Designing a minibinder against a bacterial DUF3052 domain-containing protein

How do you grip a surface crowded with positive charge? This site on a bacterial DUF3052 domain-containing protein is rich in lysine and arginine, spread around a patch of strands with exposed hydrophobic side chains. A binder has to accommodate those charges while covering the nonpolar surface between them.

Here is the target: MLDALAKKLQIKPESRVLVLDAPDGYTDGLAPLPEGAVLSTTAKGTFDVVHLFVREAKDLAKKAPRALAAVREGGVLWISYPKKSSGVKTDITRDHGWDVVEEAGWGPVSQVSIDDTWSALRWKPEATVTRKAGSKVAPDTRATTTKSSSA

And here is our starting design, an 84-residue minibinder: SNYTEEEFEEYFDDSFDDDTVETVRKRLRKRGIHLSVKELRRLMKEALREFLEEYGLDLDEEIMFTTEELAYVVRFLYEEYLNQ

Co-folded model of the target and the binder:
């Protein structure tokens, strides 16, 4: 487990962070933020890190375009959805419900757990995503890899 | 390898949560493969280690598999396991 949720979400010092439609009290749990990082809930301008919360695929279809437009080139995009174990009704899973994001040219590159209720998928423009096909372990699968910006 | 067992376990648990593990288990069950959560987690970890080693990746790397891809990889390793 990462030491702080902000670190897990790749929030860097001096970064601009947009959080959209988060459950009440979520942003308190992000503290402490790295030095100089600023959090907004208004999608005005572009941001280094964007984190959108959705419950169902219809919500995603409505809200994703704004989130995608808000993340700067090379920025970090997280979209959170309810865990099945949370009991919150959803038609979104790790694998399904993401058509609107994929059709916009983005691909999933990692998943993290936010809390007992929420998982988050990180997304990047598909053109920047490396896929390893034909591996010895899984010759008929395609796994997505990308270098984390942990330094 | 450039990581400890503890570092690997933390990476795995963060990247492949309990919902993911259970979804993979259900997919395997549909194919006649019945694994406990403990056995499945072990095979999923083995699959991840082998993938990291094959491509020379460290724990900085963000790695994404669908649950269908994970089930396929685990099935492949399960057959190897049974042959030992």
């Amino acid at each position: 487990m990462l030491d702080a949720l902000a670190k897990k979400l790749q929030i860097k010092p001096e970064s601009r962070v947009l959080v959209l439609d988060a459950p009440d009290g979520y942003t308190d749990g992000l503290a402490p933020l790295p030095e100089g990082a600023v959090l907004s809930t208004t999608a005005k301008g572009t941001f280094d890190v964007v984190h959108l919360f959705v419950r169902e695929a219809k919500d995603l279809a409505k809200k994703a375009p704004r989130a995608l437009a808000a993340v700067r080139e090379g920025g970090v995009l997280w979209i959170s959805y309810p865990k099945k174990s949370s009991g919150v009704k959803t038609d979104i899973t790790r694998d399904h419900g993401w058509d609107v994001v994929e059709e916009a040219g983005w691909g999933p590159v990692s998943q993290v757990s936010i809390d007992d209720t929420w998982s988050a998928l990180r997304w990047k423009p598909e053109a920047t995503v490396t896929r390893k096909a034909g591996s010895k372990v899984a010759p008929d699968t395609r796994a997505t890899t990308t270098k984390s910006s942990s330094a | 390898s450039n990581y400890t067992e503890e570092e690997f376990e933390e990476y795995f648990d963060d990247s492949f949560d309990d919902d993911t593990v259970e979804t993979v288990r259900k997919r395997l069950r549909k194919r006649g493969i019945h694994l406990s959560v403990k056995e499945l987690r072990r095979l999923m970890k083995e699959a991840l280690r082998e993938f990291l080693e094959e491509y020379g990746l460290d724990l900085d790397e963000e790695i994404m598999f669908t649950t269908e891809e994970l089930a396929y990889v685990v099935r492949f390793l399960y057959e190897e396991y049974l042959n030992q």

All the structures and changes in binding that follow are computed predictions, and none is confirmed by measurement. Every replacement is made in the binder, and each variant is compared with the template, the best design up to that point.

Variant 1. We begin with Asp17Ser, Ile63Met and Thr67Ser. Loop residue Asp17 hydrogen-bonds to target Gln111 and Ser119, Ile63 grazes target Val109 and Ser110, and Thr67 both hydrogen-bonds to and rests against target Asp95. Given these replacements, the variant is expected to fall short of the template in binding. Met63 makes a backbone hydrogen bond with target Val109, but Ser17 loses its hydrogen bonds, and Ser67 keeps only the polar contacts. The shorter side chains may give up too much, though we cannot separate their effects.

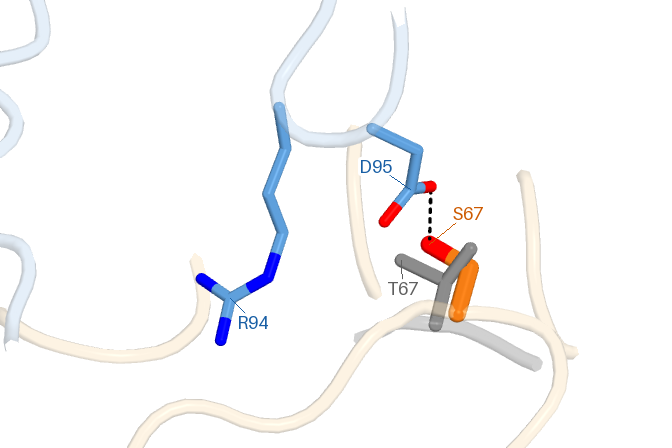
Thr67Ser beside target Arg94 and Asp95, with the old side chain in gray, the new one in orange and target residues in blue. In every panel, a dashed line is a polar contact in that particular model; only those that persist from model to model count as bonds in the text.

Variant 2. Val73Leu lengthens a helix 4 side chain that lies against target Val137 and Ala138. With this replacement, the complex is predicted to form about as readily. Leucine keeps only Val137, while binder Tyr72 picks up target Pro139. The extra carbon seems to rearrange the packing without improving it, and we keep the template.

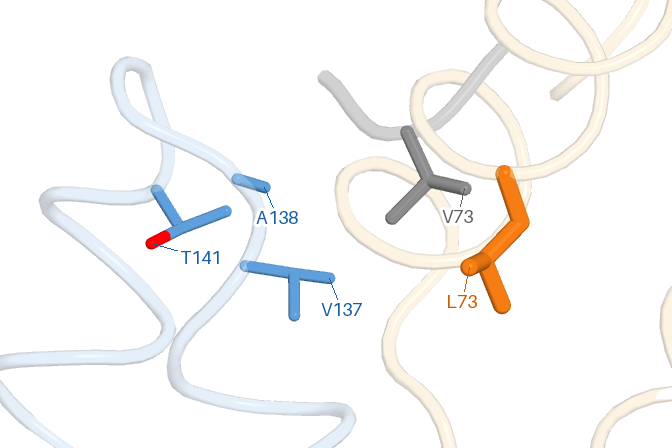
Val73Leu with target Val137, Ala138 and Thr141.

Variant 3. Now consider Asp14Glu and Glu69Met. Asp14, in helix 1, forms a salt bridge with target Lys8 and touches target Val112; Glu69, in helix 4, touches target Thr141. The pair is predicted to leave the binder less able to bind. Glu14 keeps the bridge but loses Val112, and Met69 spreads along target Thr141, Arg142 and Ala143. Either a poorer fit at 14 or the missing charge at 69 could be responsible.

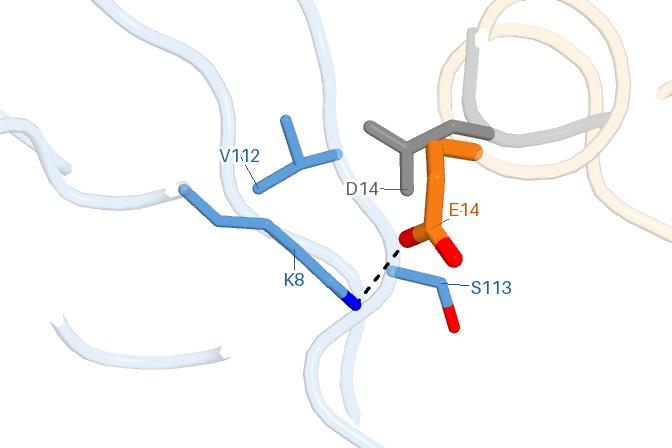
Asp14Glu with target Lys8, Val112 and Ser113.

Variant 4. Asp60Glu alters a loop residue with no lasting contact with the target. If the binder takes it on, its predicted engagement is preserved. Glutamate finds no partner either, and the charge is unchanged, so the template stands.

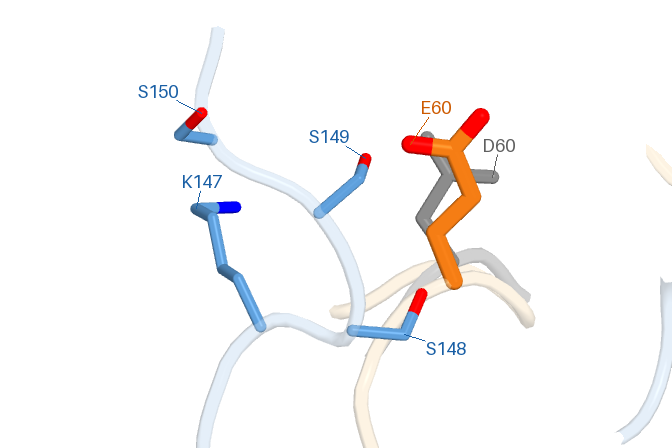
Asp60Glu with target residues Lys147 through Ser150.

Variant 5. Tyr55His changes a helix 3 ring that leans on target Lys132 and Ser135. Once it is introduced, the modelled binder is neither tighter nor weaker. Histidine keeps Lys132 and exchanges the Ser135 contact for a hydrogen bond to the backbone of target Ala133. That looks like an even trade, and tyrosine stays.

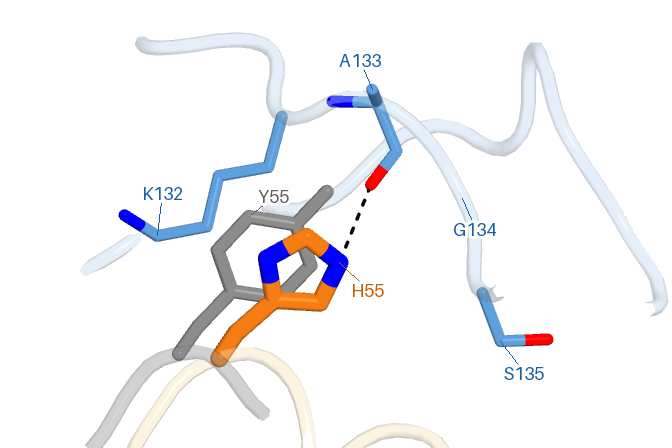
Tyr55His with target Lys132, Ala133, Gly134 and Ser135.

Variant 6. Here we have Arg27Asn and Phe65Val. Arg27, in helix 2, forms a salt bridge with target Asp95, and strand residue Phe65 hydrogen-bonds through its backbone to target Arg94. This variant is expected to bind less well than the template. Val65 keeps the backbone bond, but Asn27 no longer engages the target. The lost charge pair is a plausible cause, although removing the ring may also matter.

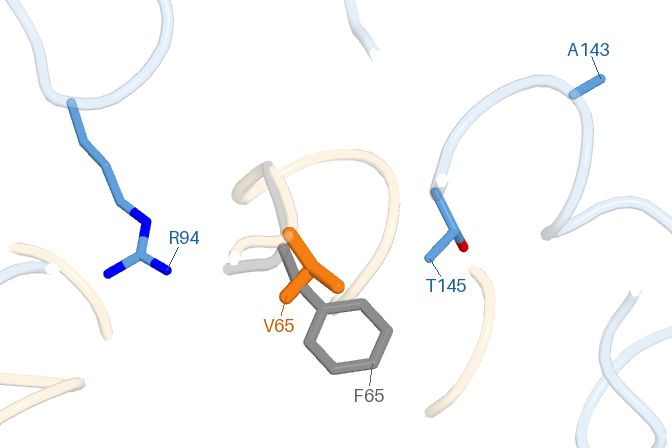
Phe65Val with target Arg94, Ala143 and Thr145.

Variant 7. Ile63Lys comes alone, in the binder's strand, where isoleucine only brushes target Val109 and Ser110. The complex is predicted to form less readily. Lysine makes little contact, the binder shifts, and the bridge from Arg27 to target Asp95 breaks. A new positive charge may be unwelcome on this basic surface, or the strand may need isoleucine's branched shape.

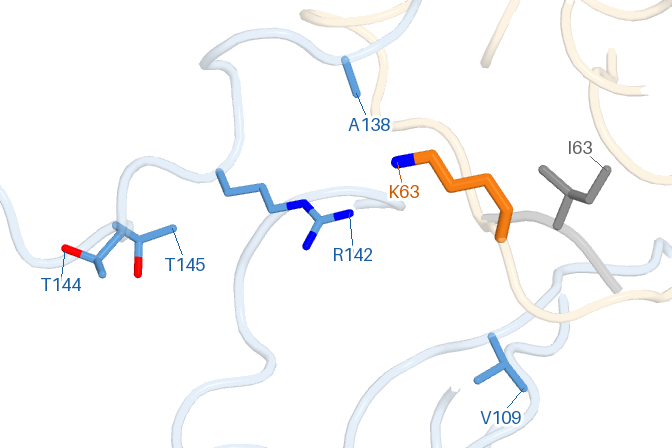
Ile63Lys with target Val109, Ala138 and Arg142.

Variant 8. Take Asp17His, Glu50Asp and Glu68Asp together. Asp17 bonds to target Gln111 and Ser119, Glu50 rests on target Val137, and Glu68 skims target Asp95. The variant is thought, from the model, to be less able to bind. His17 keeps the Ser119 bond and meets target Lys83 and Ser113, but loses Gln111. Asp50 falls out of contact, Asp68 remains marginal, and the binder moves. Both losing variants at position 17 give up the Gln111 bond, which suggests it matters, though neither isolates it.

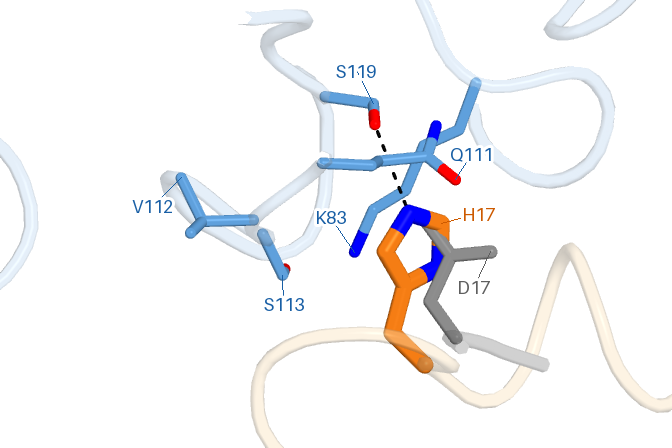
Asp17His with target Lys83, Gln111, Ser113 and Ser119.

Variant 9. Next come Thr23Asp and Phe51Tyr. Thr23, in helix 2, has no regular target partner, while Phe51, in helix 3, lies against target Lys132. If the binder takes on both, its engagement will likely be enhanced, according to the prediction. Asp23 forms a salt bridge with target Lys84, Tyr51 keeps Lys132, and binder Tyr55 gains a hydrogen bond to the backbone of target Gly134. The new charge pair is an appealing explanation, but the credit belongs to the replacements jointly. This becomes our template.

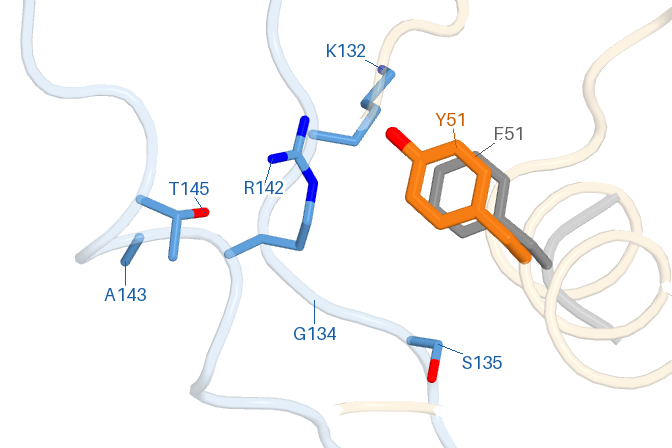
Phe51Tyr with target Lys132, Gly134, Ser135 and Arg142.

Variant 10. Met64Phe changes the strand residue nestled among target Arg94, Pro108, Val109, Ser110 and Leu121. Once it is introduced, the binder is predicted to become tighter. Phenylalanine touches the same neighbors, and binder Thr20 gains a hydrogen bond to target Arg94. A rigid ring probably fills this largely nonpolar patch better than a flexible chain does. We carry Phe64 forward.

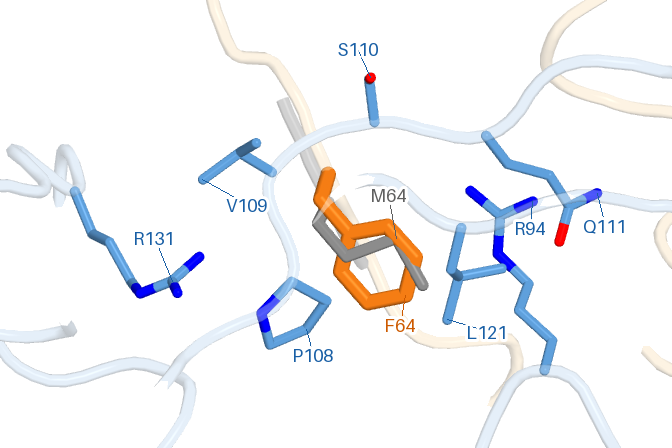
Met64Phe among target Arg94, Pro108, Val109, Ser110 and Leu121.

Variant 11. We turn to Asp19Gly and Tyr55Trp. Asp19, in helix 2, touches target Lys83 and Lys84 and hydrogen-bonds to the latter's backbone; Tyr55 rests on target Lys132. Given these replacements, binding is expected to fall below the template's. Gly19 retains only a glancing contact, Trp55 gains no new partner, and binder Thr20 loses its bond to target Arg94. Removing the aspartate plausibly loosens this end of the helix, though tryptophan may share the blame.

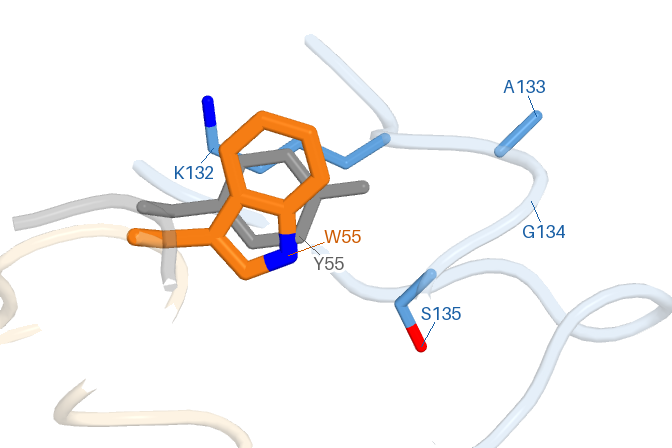
Tyr55Trp with target Lys132, Ala133, Gly134 and Ser135.

Variant 12. This one combines Glu62Asp, Phe64Met and Glu69Gln. Loop residue Glu62 bridges to target Arg122 and Lys124, Phe64 fills the nonpolar patch, and Glu69 now pairs with target Arg142. The complex is predicted to form about as readily. Asp62 keeps its bridges and Met64 its neighbors, but Gln69 loses the charge pair, and binder Arg27 releases target Asp95. The contacts do not explain why these losses cost so little. The template is unchanged.

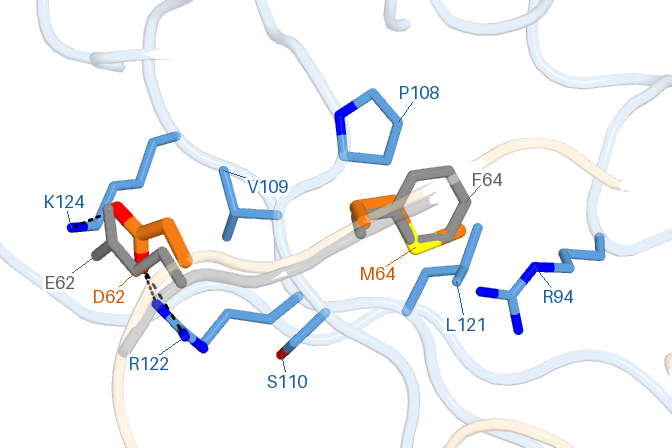
Phe64Met and Glu62Asp with target Arg94, Val109, Leu121, Arg122 and Lys124.

Variant 13. Phe64Met and Glu69Gln appear again, now with Tyr55Phe. The old residues contact the nonpolar patch, target Arg142 and target Lys132, respectively. The modelled variant is less able to bind. Phe55 keeps Lys132 and Met64 keeps the patch, but Gln69 disengages and binder Tyr51 loses target Lys132. Compared with variant 12, either Asp62 offsets the shared losses there, or Phe55 adds a cost in this setting.

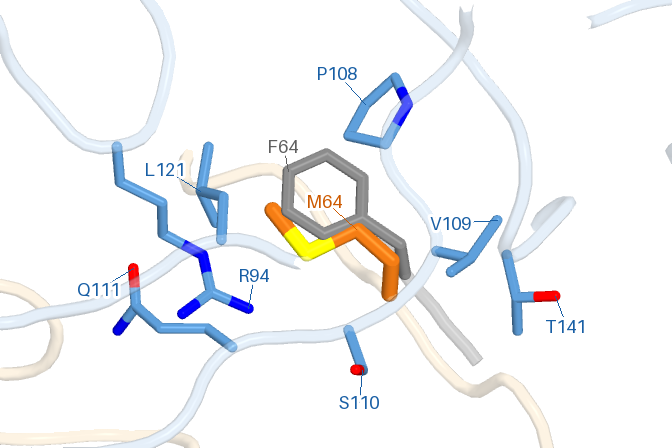
Phe64Met with target Arg94, Pro108, Val109, Ser110 and Leu121.

Variant 14. Now try Asp19Trp and Ile63Tyr. Asp19 holds target Lys83 and Lys84, and Ile63 in this template shares a backbone hydrogen bond with target Val109. With both replacements, predicted engagement is severely impaired. Neither ring makes more than slight contact, the strand's bond to Val109 disappears, and the binder shifts. Its Asp14 and Asp17 also lose hydrogen bonds to target Ser113 and Ser119, respectively. The added bulk probably unseats the binder.

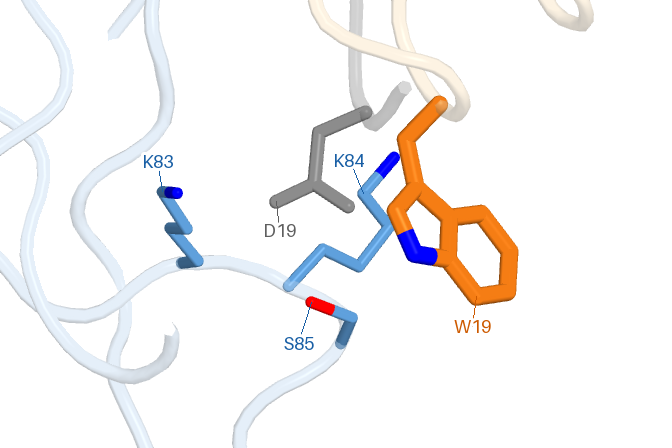
Asp19Trp with target Lys83, Lys84 and Ser85.

Variant 15. Here are Tyr51His, Glu54Lys and Glu69Leu. Tyr51 lies against target Lys132; Glu54 touches target Ser135 and bonds to the backbone of target Lys136; Glu69 pairs with target Arg142. Once these are introduced, the binder is predicted to be much weaker. His51 moves to target Gly134, Lys54 loses contact, Leu69 settles on target Val137, and the binder repositions. Removing two acids and adding a base beside this positive stretch is a likely cause.

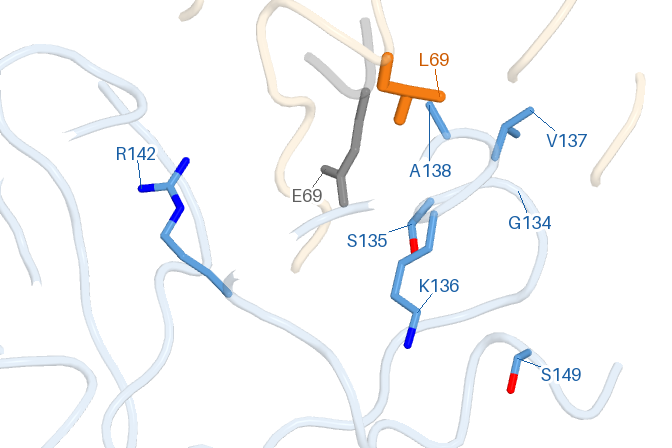
Glu69Leu with target Lys136, Val137, Ala138 and Arg142.

Variant 16. Glu68Gln neutralizes a helix 4 residue that just reaches target Asp95. The variant is expected to equal the template in binding. Gln68 makes a hydrogen bond to Asp95 through its backbone, apparently too small a gain to matter, so we keep glutamate.

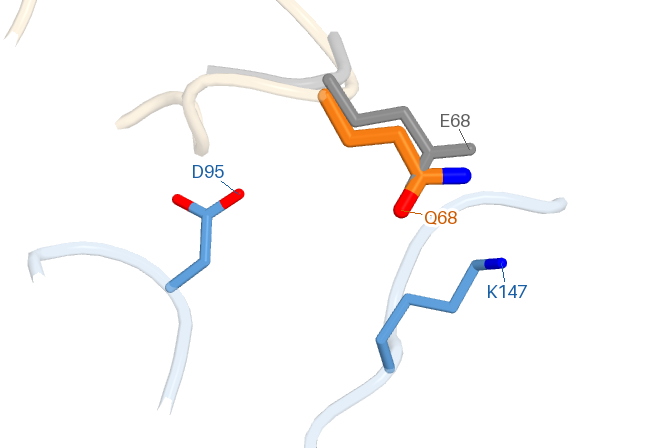
Glu68Gln with target Asp95 and Lys147.

Variant 17. Consider Tyr55Phe, Glu62Asp and Val73Ala. Tyr55 touches target Lys132, Glu62 bridges to target Arg122 and Lys124, and Val73 touches target Ala138. The complex is predicted to form more readily. Phe55 spreads across target Lys132, Ala133 and Ser135, Asp62 keeps its bridges, and Ala73 meets target Val137. Binder Tyr51 also reaches target Ala138, and binder Leu57 reaches target Lys132. The smaller side chains may let this loop settle closer, but none earns the credit alone. We adopt the whole set.

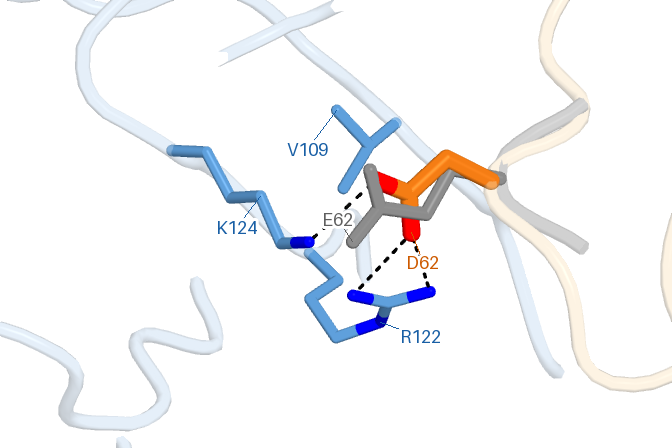
Glu62Asp with target Val109, Arg122 and Lys124.

Variant 17 is the best design overall. It carries Thr23Asp, Phe51Tyr, Tyr55Phe, Glu62Asp, Met64Phe and Val73Ala, and is predicted to bind far better than the starting design, with a confidently modelled interface.

Its sequence is: SNYTEEEFEEYFDDSFDDDTVEDVRKRLRKRGIHLSVKELRRLMKEALREYLEEFGLDLDEDIFFTTEELAYAVRFLYEEYLNQ

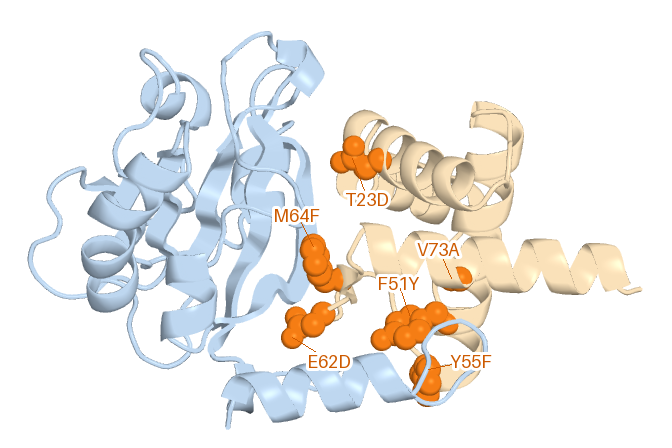
The final complex, with the target in pale blue, the binder in pale orange and the side chains that differ from the start as orange spheres.

So what does this target want? The predictions favor a hydrophobic anchor ringed by acids. The anchor is binder position 64, against target Pro108, Val109 and Leu121, where phenylalanine is the only replacement to improve predicted binding on its own. Beside it, isoleucine at 63 and the backbone at 65 link the strand to target Val109 and Arg94.

Around that center, the favored design places acids at 14, 23, 62 and 69, facing target Lys8, Lys84, Arg122 with Lys124, and Arg142, respectively. Aspartates at 17 and 19 and glutamate at 54 line the edges. Target Asp95 is met by Arg27 and Thr67, although variant 12 shows that its salt bridge, and the one from 69, can be lost without a net predicted cost. Along the target loop from Lys132 to Ala138, the predictions favor rings at 51 and 55 together with a small residue at 73.

They argue against lysine at 63 and, with the caution that these changes come in groups, against lysine at 54, bulky rings at 19 and 63, and removing the aspartates at 17 and 19.